# Minibinder variants against a DUF211 domain-containing protein

The target was a DUF211 domain-containing protein.

Target sequence: MARGIRLLVLDVLKPHQPMVTDLALGLSELEGVDGVNITLVEIDKETENVKITIMGDNLDYEEIVRTIEEFGGVVHSIDMVAAGKRIIEEEETPQDKLEEY

Starting binder sequence: GFKELFEMFKRLFPQYDEMVDELKEEGFKDRRKIRKFSDLVGAKLRRAEELDEEAEDDEELEALIEQAENWLALFRRYLRALQ

The predicted pose of the binder on its target:
């Protein structure tokens, strides 16, 4: 129950077709996926760069990558991943850094 | 299913053809653009090869795979030259 990967945020490059709507629906049908959000980050004449957020339980990263690639995209990076019983989201927490002192 | 994935693959190929034509018109000078198209074609080739293993003997799919391989070889040559 509620184990494994539960949140993925992916940076994806794709051609304009198929549309993000087709990709979102295709990803949403995968086992373990509860929801999918695709946000357009940059659009060029030939390509789009999108941020794909996927939430669910026991998400299969390799299957998600395979599906993205079947829809013509390629994963450039994993920008965020969350696993375990509780999702700890990115919060505004002061970052302890070594200052010049 | 296989039929849906294959039809989606075929619909994507004209877009790749346009991307290659644009690179050709520009003289293959834009390293960033060549790399982007190489990434997209490479990912699609991996999926096409998996479909080919499942379909067996689909001449149209095999022709698309060969064309994608030729594009990747071309992109590699130009990326080396631009270093």
């Amino acid at each position: 129950m509620a184990r494994g990967i539960r949140l993925l945020v992916l940076d994806v490059l794709k051609p304009h077709q198929p549309m993000v709507t087709d990709l979102a629906l295709g990803l949403s049908e995968l086992e373990g996926v509860d929801g999918v959000n695709i946000t357009l980050v940059e659009i060029d004449k030939e390509t789009e760069n999108v941020k794909i957020t996927i939430m669910g339980d026991n998400l299969d990263y390799e299957e998600i990558v395979r599906t993205i690639e079947e829809f013509g995209g390629v994963v450039h990076s994993i920008d965020m991943v969350a696993a375990g019983k509780r999702i700890i989201e990115e919060e505004e927490t002061p970052q302890d850094k070594l200052e010049e002192y | 299913g296989f039929k849906e994935l294959f039809e989606m693959f075929k619909r994507l190929f004209p877009q790749y053809d346009e991307m290659v034509d644009e690179l050709k018109e520009e003289g293959f000078k834009d390293r960033r653009k060549i790399r982007k198209f190489s990434d997209l074609v490479g990912a699609k080739l991996r999926r096409a090869e998996e479909l080919d293993e499942e379909a067996e003997d689909d001449e149209e799919l095999e022709a698309l795979i060969e064309q994608a391989e030729n594009w990747l070889a071309l992109f590699r040559r130009y990326l080396r030259a631009l270093q």

All structures and binding effects here are model predictions and may differ from what experiments would show.

## 1. Leu5Ala, Leu40Ala and Lys44Arg

The changes were Leu5Ala, Leu40Ala and Lys44Arg, and predicted binding weakened relative to the starting design. In the binder's first helix, Leu5 had rested against target Glu70. In its second, Leu40 had covered target Leu13, Lys14 and Pro15, while Lys44 hydrogen-bonded to the backbone of target Glu70.

The variant could not be placed reliably. Trimming two leucines plausibly removed useful nonpolar surface, but no single change could be blamed. The starting sequence remained the working design.

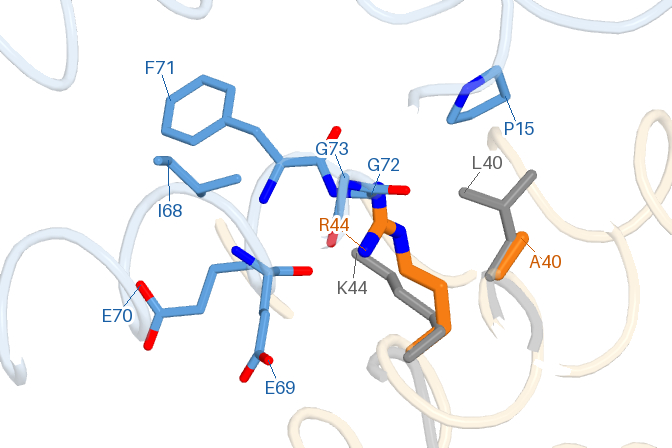
Leu40Ala and Lys44Arg are overlaid on the earlier pose near target Pro15 and Ile68 to Gly73, with old side chains gray, new ones orange and target residues blue. Here and below, any dashes link polar atoms that lie close in one sampled model; the text follows the consensus of the predictions, so the two can differ.

## 2. Leu12Lys

With Leu12Lys, in the first helix, predicted binding went down. The leucine had touched Pro18 in a target loop, and the lysine variant had no dependable bound structure. A proline ring offers a charged group little, so this spot probably suited a nonpolar side chain. Leu12 stayed.

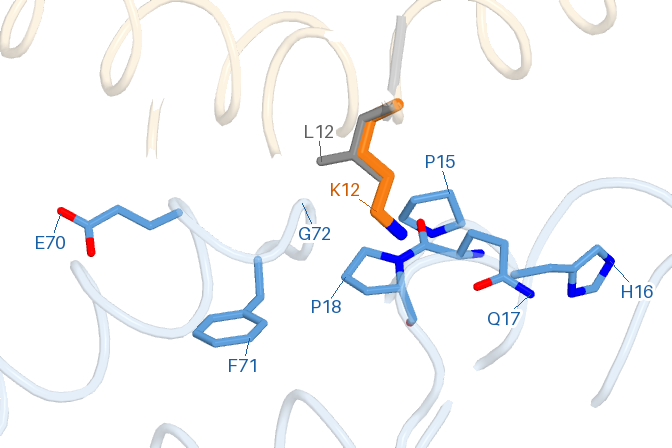
Leu12Lys is overlaid on the earlier pose near target Pro15, Pro18 and Phe71.

## 3. Lys36Asp

Once Lys36Asp was introduced in the second helix, predicted affinity rose sharply. The lysine had contacted target Leu13, formed a salt bridge with target Asp44 and hydrogen-bonded to target Thr47. Aspartate kept only the Leu13 contact.

Elsewhere, binder Leu12 reached target Gly72 and binder Met19 reached target Pro15, although binder Glu18 came near the like-charged target Glu46. The lost polar bonds did not explain a gain, but a shorter side chain may have let the helices settle better. This became the working design.

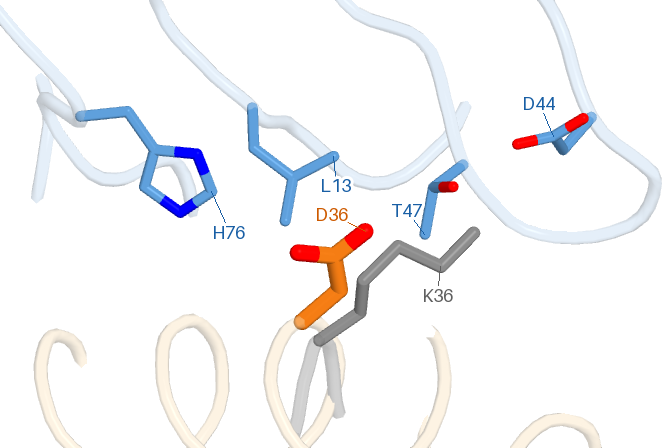
Lys36Asp is shown with target Leu13, Asp44, Thr47 and His76.

## 4. Met8Val

For the Met8Val variant, predicted binding deteriorated greatly. From the first helix, methionine had reached the aromatic ring of target Phe71, whereas valine only grazed target Glu70. Binder Gln15 also lost its hydrogen bond to the target His16 backbone, and binder Asp39 lost contact with target Val74. Valine is nonpolar too, but was probably too short, and its branched shape is less suited to a helix. Met8 was kept.

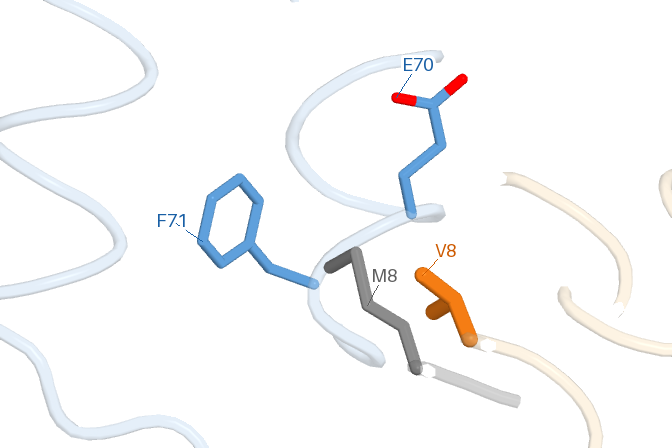
Met8Val is shown with target Glu70 and Phe71.

## 5. Asp36Glu

The binder carrying Asp36Glu was predicted to fall far short of the working design. Aspartate had sat against target Leu13, and with glutamate the binder's placement became uncertain. The charge was the same, so acidity alone could not explain aspartate's advantage. Since both lysine and glutamate fared worse, short length seemed the likelier requirement. Asp36 stayed.

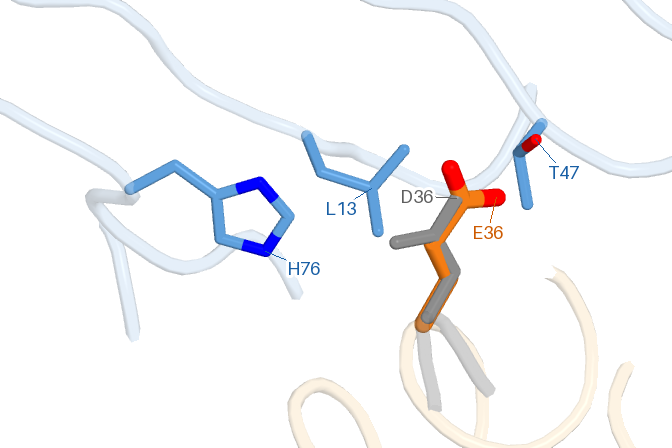
Asp36Glu is overlaid on the earlier pose near target Leu13, Thr47 and His76.

## 6. Asp39Glu, Ala43Met and Arg46Ala

This variant combined Asp39Glu, Ala43Met and Arg46Ala in the second helix, and predicted binding was much weaker. Binder Asp39 had touched target Val74 and hydrogen-bonded to target His76. Binder Ala43 had fitted against target Glu69 and Val74, and binder Arg46 had paired with that same glutamate.

No trustworthy complex emerged. Crowding by methionine and loss of the salt bridge were both plausible causes, but the effects could not be separated. All three changes were dropped.

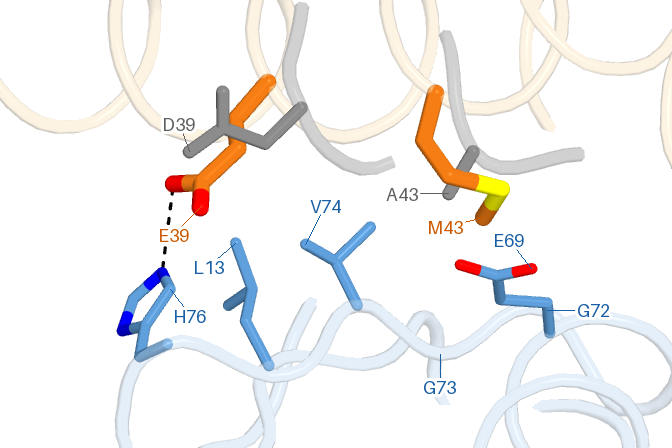
Ala43Met and Asp39Glu are shown with target Glu69, Val74 and His76.

## 7. Leu5Arg

With Leu5Arg, predicted binding went up. Arginine preserved leucine's contact with target Glu70 and added a salt bridge to it. Binder Lys44 also gained a salt bridge to that glutamate, and binder Glu25 gained one to target Lys45. A long side chain with a positive tip appeared to suit this acidic target helix, supplying both surface contact and opposite charge. The variant became the working design.

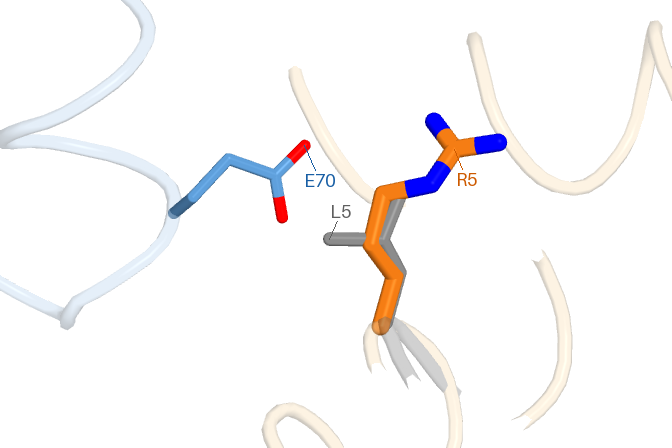
Leu5Arg is shown with target Glu70.

## 8. Met8Asn, Asp36Phe and Arg47Leu

When Met8Asn, Asp36Phe and Arg47Leu were introduced together, predicted affinity fell steeply. Binder Met8 had contacted target Phe71, and binder Asp36 target Leu13. Binder Arg47 had lain across target Arg66, Glu69 and Glu70, forming a salt bridge with Glu69 despite the nearby positive charge of Arg66.

The variant had no reliable binding position. Shortening residue 8 and enlarging residue 36 echoed earlier losses, though neither was isolated here. The working design stood.

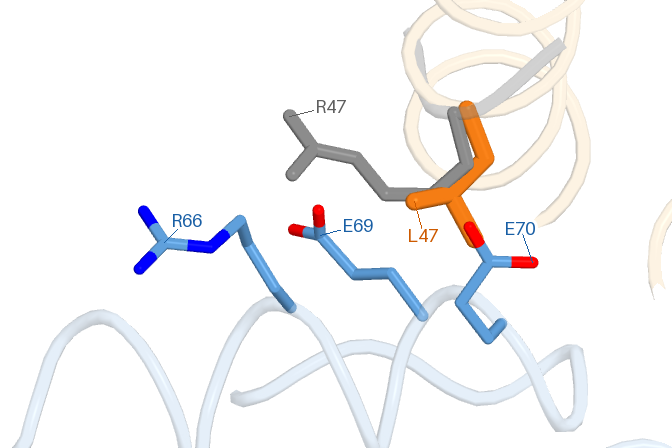
Arg47Leu is overlaid on the earlier pose near target Arg66, Glu69 and Glu70.

## 9. Gln15Trp, Phe37Tyr and Asp39Tyr

For the variant with Gln15Trp, Phe37Tyr and Asp39Tyr, predicted binding worsened greatly. Binder Gln15 had touched target Gln17 and hydrogen-bonded to its backbone. Binder Phe37 had rested on target Glu46 and Thr47, and binder Asp39 had engaged target Val74 and His76.

How the variant would sit was unresolved. Large rings in place of two smaller hydrogen-bonding side chains may have disrupted the fit, but individual effects were unknown. None of the changes was kept.

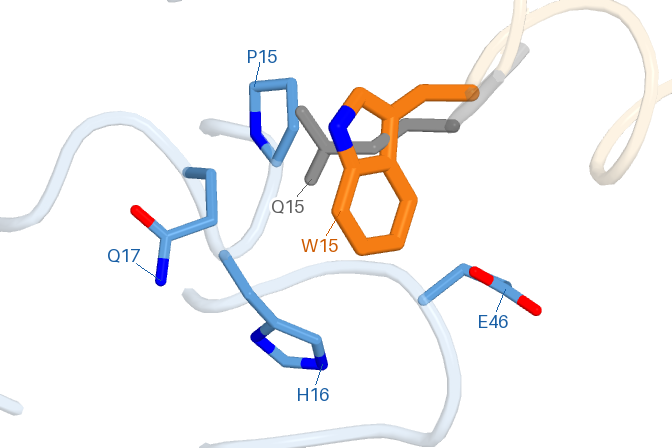
Gln15Trp is shown with target Pro15, His16, Gln17 and Glu46.

## 10. Glu22Val

The binder carrying Glu22Val, in the first helix, was predicted to roughly match the working design. Glutamate had touched target Lys45 while lying near the like-charged target Glu46. Valine contacted Glu46 instead. Relief from repulsion may have offset the lost lysine contact, and Glu22 remained.

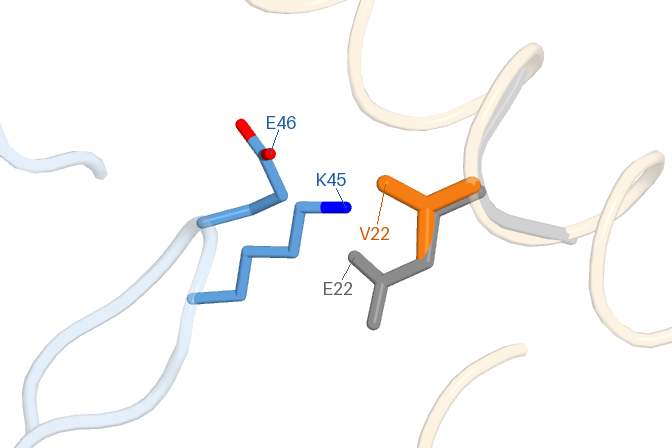
Glu22Val is shown with target Lys45 and Glu46.

## 11. Asp39Glu

Asp39Glu was tried alone, and predicted binding weakened. Glutamate retained the hydrogen bond to target His76 but lost the contact with target Val74. The longer side chain apparently could not serve both of these strand residues at once. Asp39 stayed.

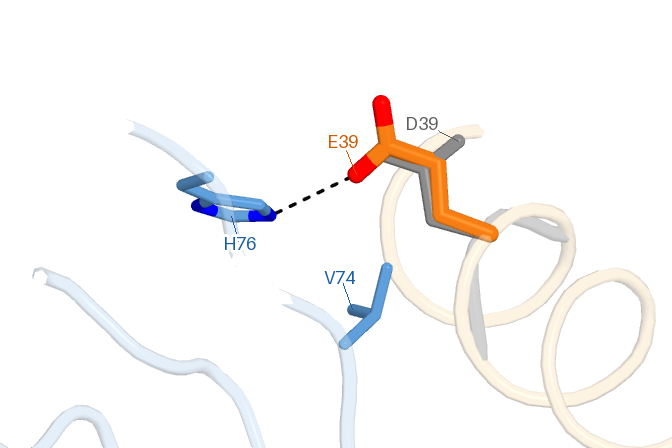
Asp39Glu is shown with target Val74 and His76.

## 12. Gln15Glu

With Gln15Glu, in the first helix, predicted binding went far down. The hydrogen bond to the target Gln17 backbone disappeared, and glutamate only brushed target Pro15 and Gln17. Binder Lys44 also lost its hydrogen bond and salt bridge to target Glu70.

Binder Arg32 gained salt bridges to target Glu42 and Asp44, and binder Leu12 touched target Pro18, but these did not compensate. Glutamine's amide can donate a hydrogen bond and a carboxylate cannot, which may have been decisive. Gln15 was retained.

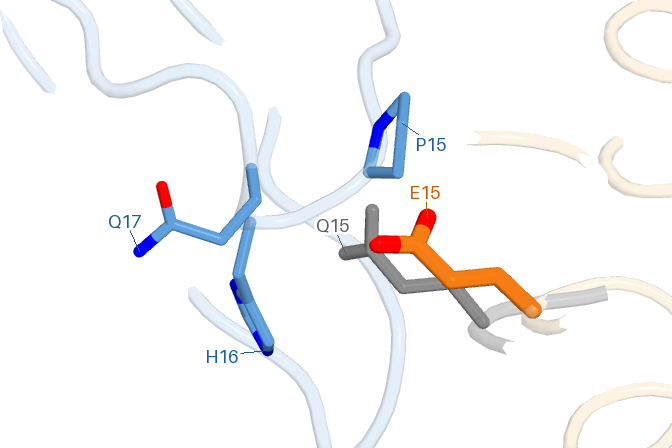
Gln15Glu is shown with target Pro15, His16 and Gln17.

## 13. Asp39Ala

After Asp39Ala was introduced, predicted affinity fell. Alanine kept the contact with target Val74 but could not hydrogen-bond to target His76. The salt bridge from binder Glu25 to target Lys45 was lost too. Together with the glutamate result, this suggested that aspartate was favored because it engaged both Val74 and His76. It remained in place.

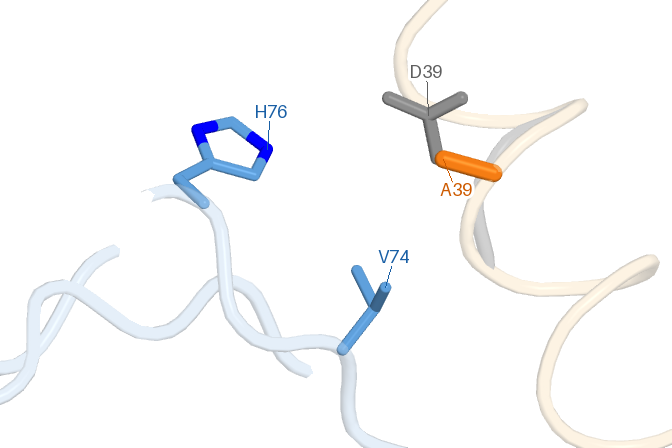
Asp39Ala is shown with target Val74 and His76.

## 14. Glu22Asp, Phe37Tyr and Val41Ile

For the variant with Glu22Asp, Phe37Tyr and Val41Ile, predicted binding improved. Binder Asp22 touched target Lys45 and Glu46 and formed a salt bridge with the lysine, which Glu22 lacked in the working design. Binder Tyr37 kept phenylalanine's contacts with target Glu46 and Thr47. Neither valine nor isoleucine at binder position 41 made lasting contact with the target.

The salt bridge offered one possible explanation, but no change could be credited individually. All three entered the working design.

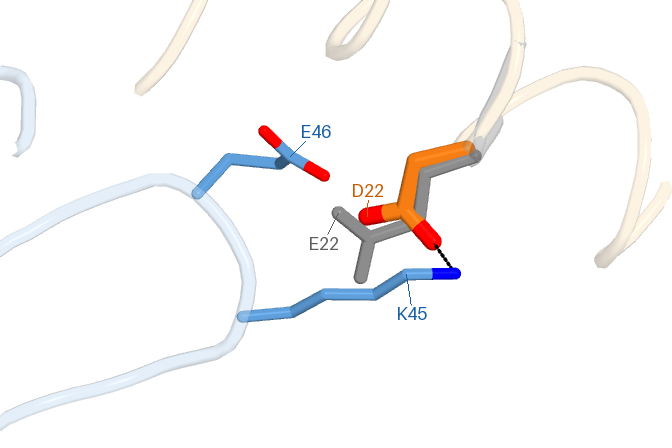
Glu22Asp is shown with target Lys45 and Glu46.

## 15. Glu18Ser

The binder carrying Glu18Ser, in the first helix, was predicted to bind about as well as the working design. Serine replaced an unfavorable charge pairing with target Glu46 by a hydrogen bond, but binder Met19 lost contact with target Pro15. The two effects may have canceled. Glu18 was kept.

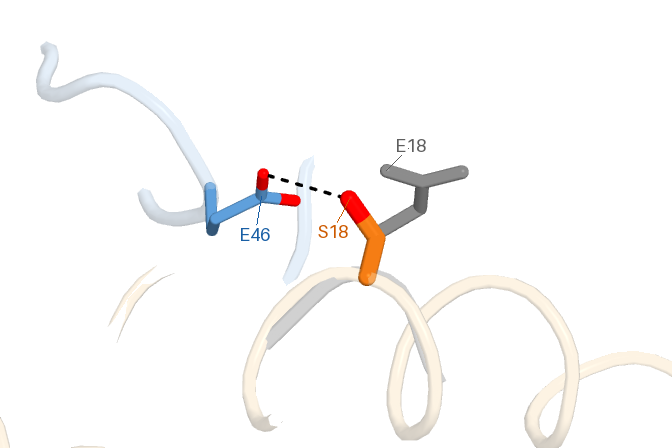
Glu18Ser is shown with target Glu46.

## 16. Arg47Met

The change was Arg47Met, in the second helix, and predicted binding weakened. Methionine still touched target Glu69 and Glu70 and avoided the repulsion from target Arg66, but gave up the Glu69 salt bridge. Binder Arg5 and Lys44 also lost their salt bridges to target Glu70, and binder Asp39 slipped off target Val74.

New contacts, from binder Met8 to target Glu70 and binder Lys44 to the target Glu69 backbone, did not make up for this. Positive charge here seemed worth the nearby repulsion, and Arg47 stayed.

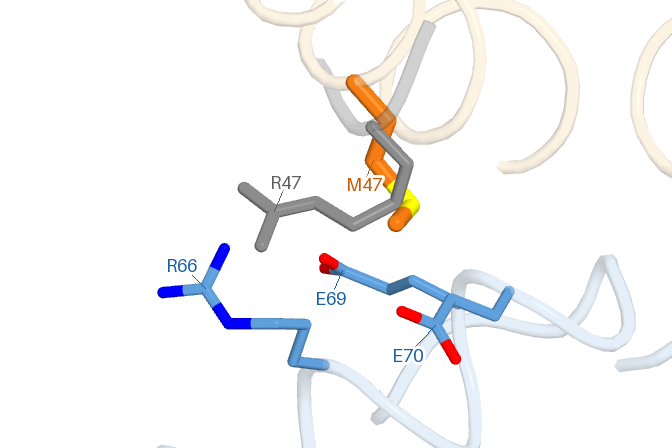
Arg47Met is shown with target Arg66, Glu69 and Glu70.

## The final design

The best design was variant 14, carrying Leu5Arg, Glu22Asp, Lys36Asp, Phe37Tyr and Val41Ile. Its interface was modelled with confidence, and its predicted binding far exceeded that of the starting design.

Final sequence: GFKERFEMFKRLFPQYDEMVDDLKEEGFKDRRKIRDYSDLIGAKLRRAEELDEEAEDDEELEALIEQAENWLALFRRYLRALQ

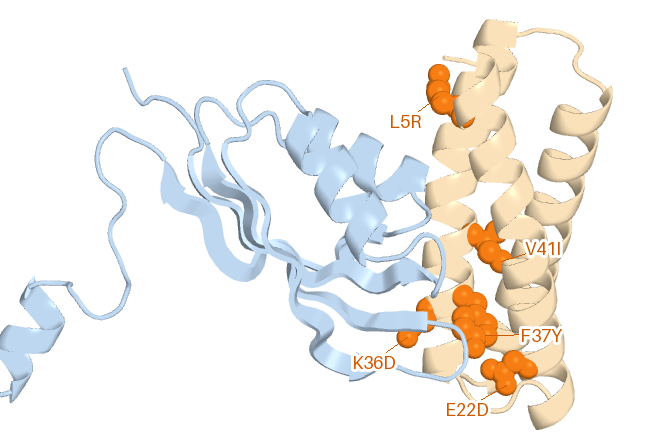
The final complex is shown with the target pale blue, the binder pale orange and side chains that differ from the start as orange spheres.

## What this target wants from a binder

The predictions favored long, positive side chains facing target Glu69 and Glu70, supplied by binder Arg5, Lys44, Arg46 and Arg47. Single changes supported this at positions 5 and 47. They also favored nonpolar side chains with enough reach: binder Met8 against target Phe71, and binder Leu12 near target Pro18 and Gly72. Binder Leu40 covered target Leu13 to Pro15, Gly73 and Val74, with the small Ala43 nearby, though neither was changed alone.

Among polar positions, the predictions preferred a neutral amide at binder position 15 for the target Gln17 backbone, a short aspartate at 36 beside target Leu13, and another at 39 for target Val74 and His76. Binder positions 18 and 22, near target Lys45 and Glu46, were more tolerant.

They disfavored charge at binder positions 12 and 15, a shorter side chain at 8, a longer one at 36, a longer or shorter one at 39, and loss of the positive charge at 47. Even conservative swaps, such as aspartate to glutamate, carried predicted costs where the fit appeared close.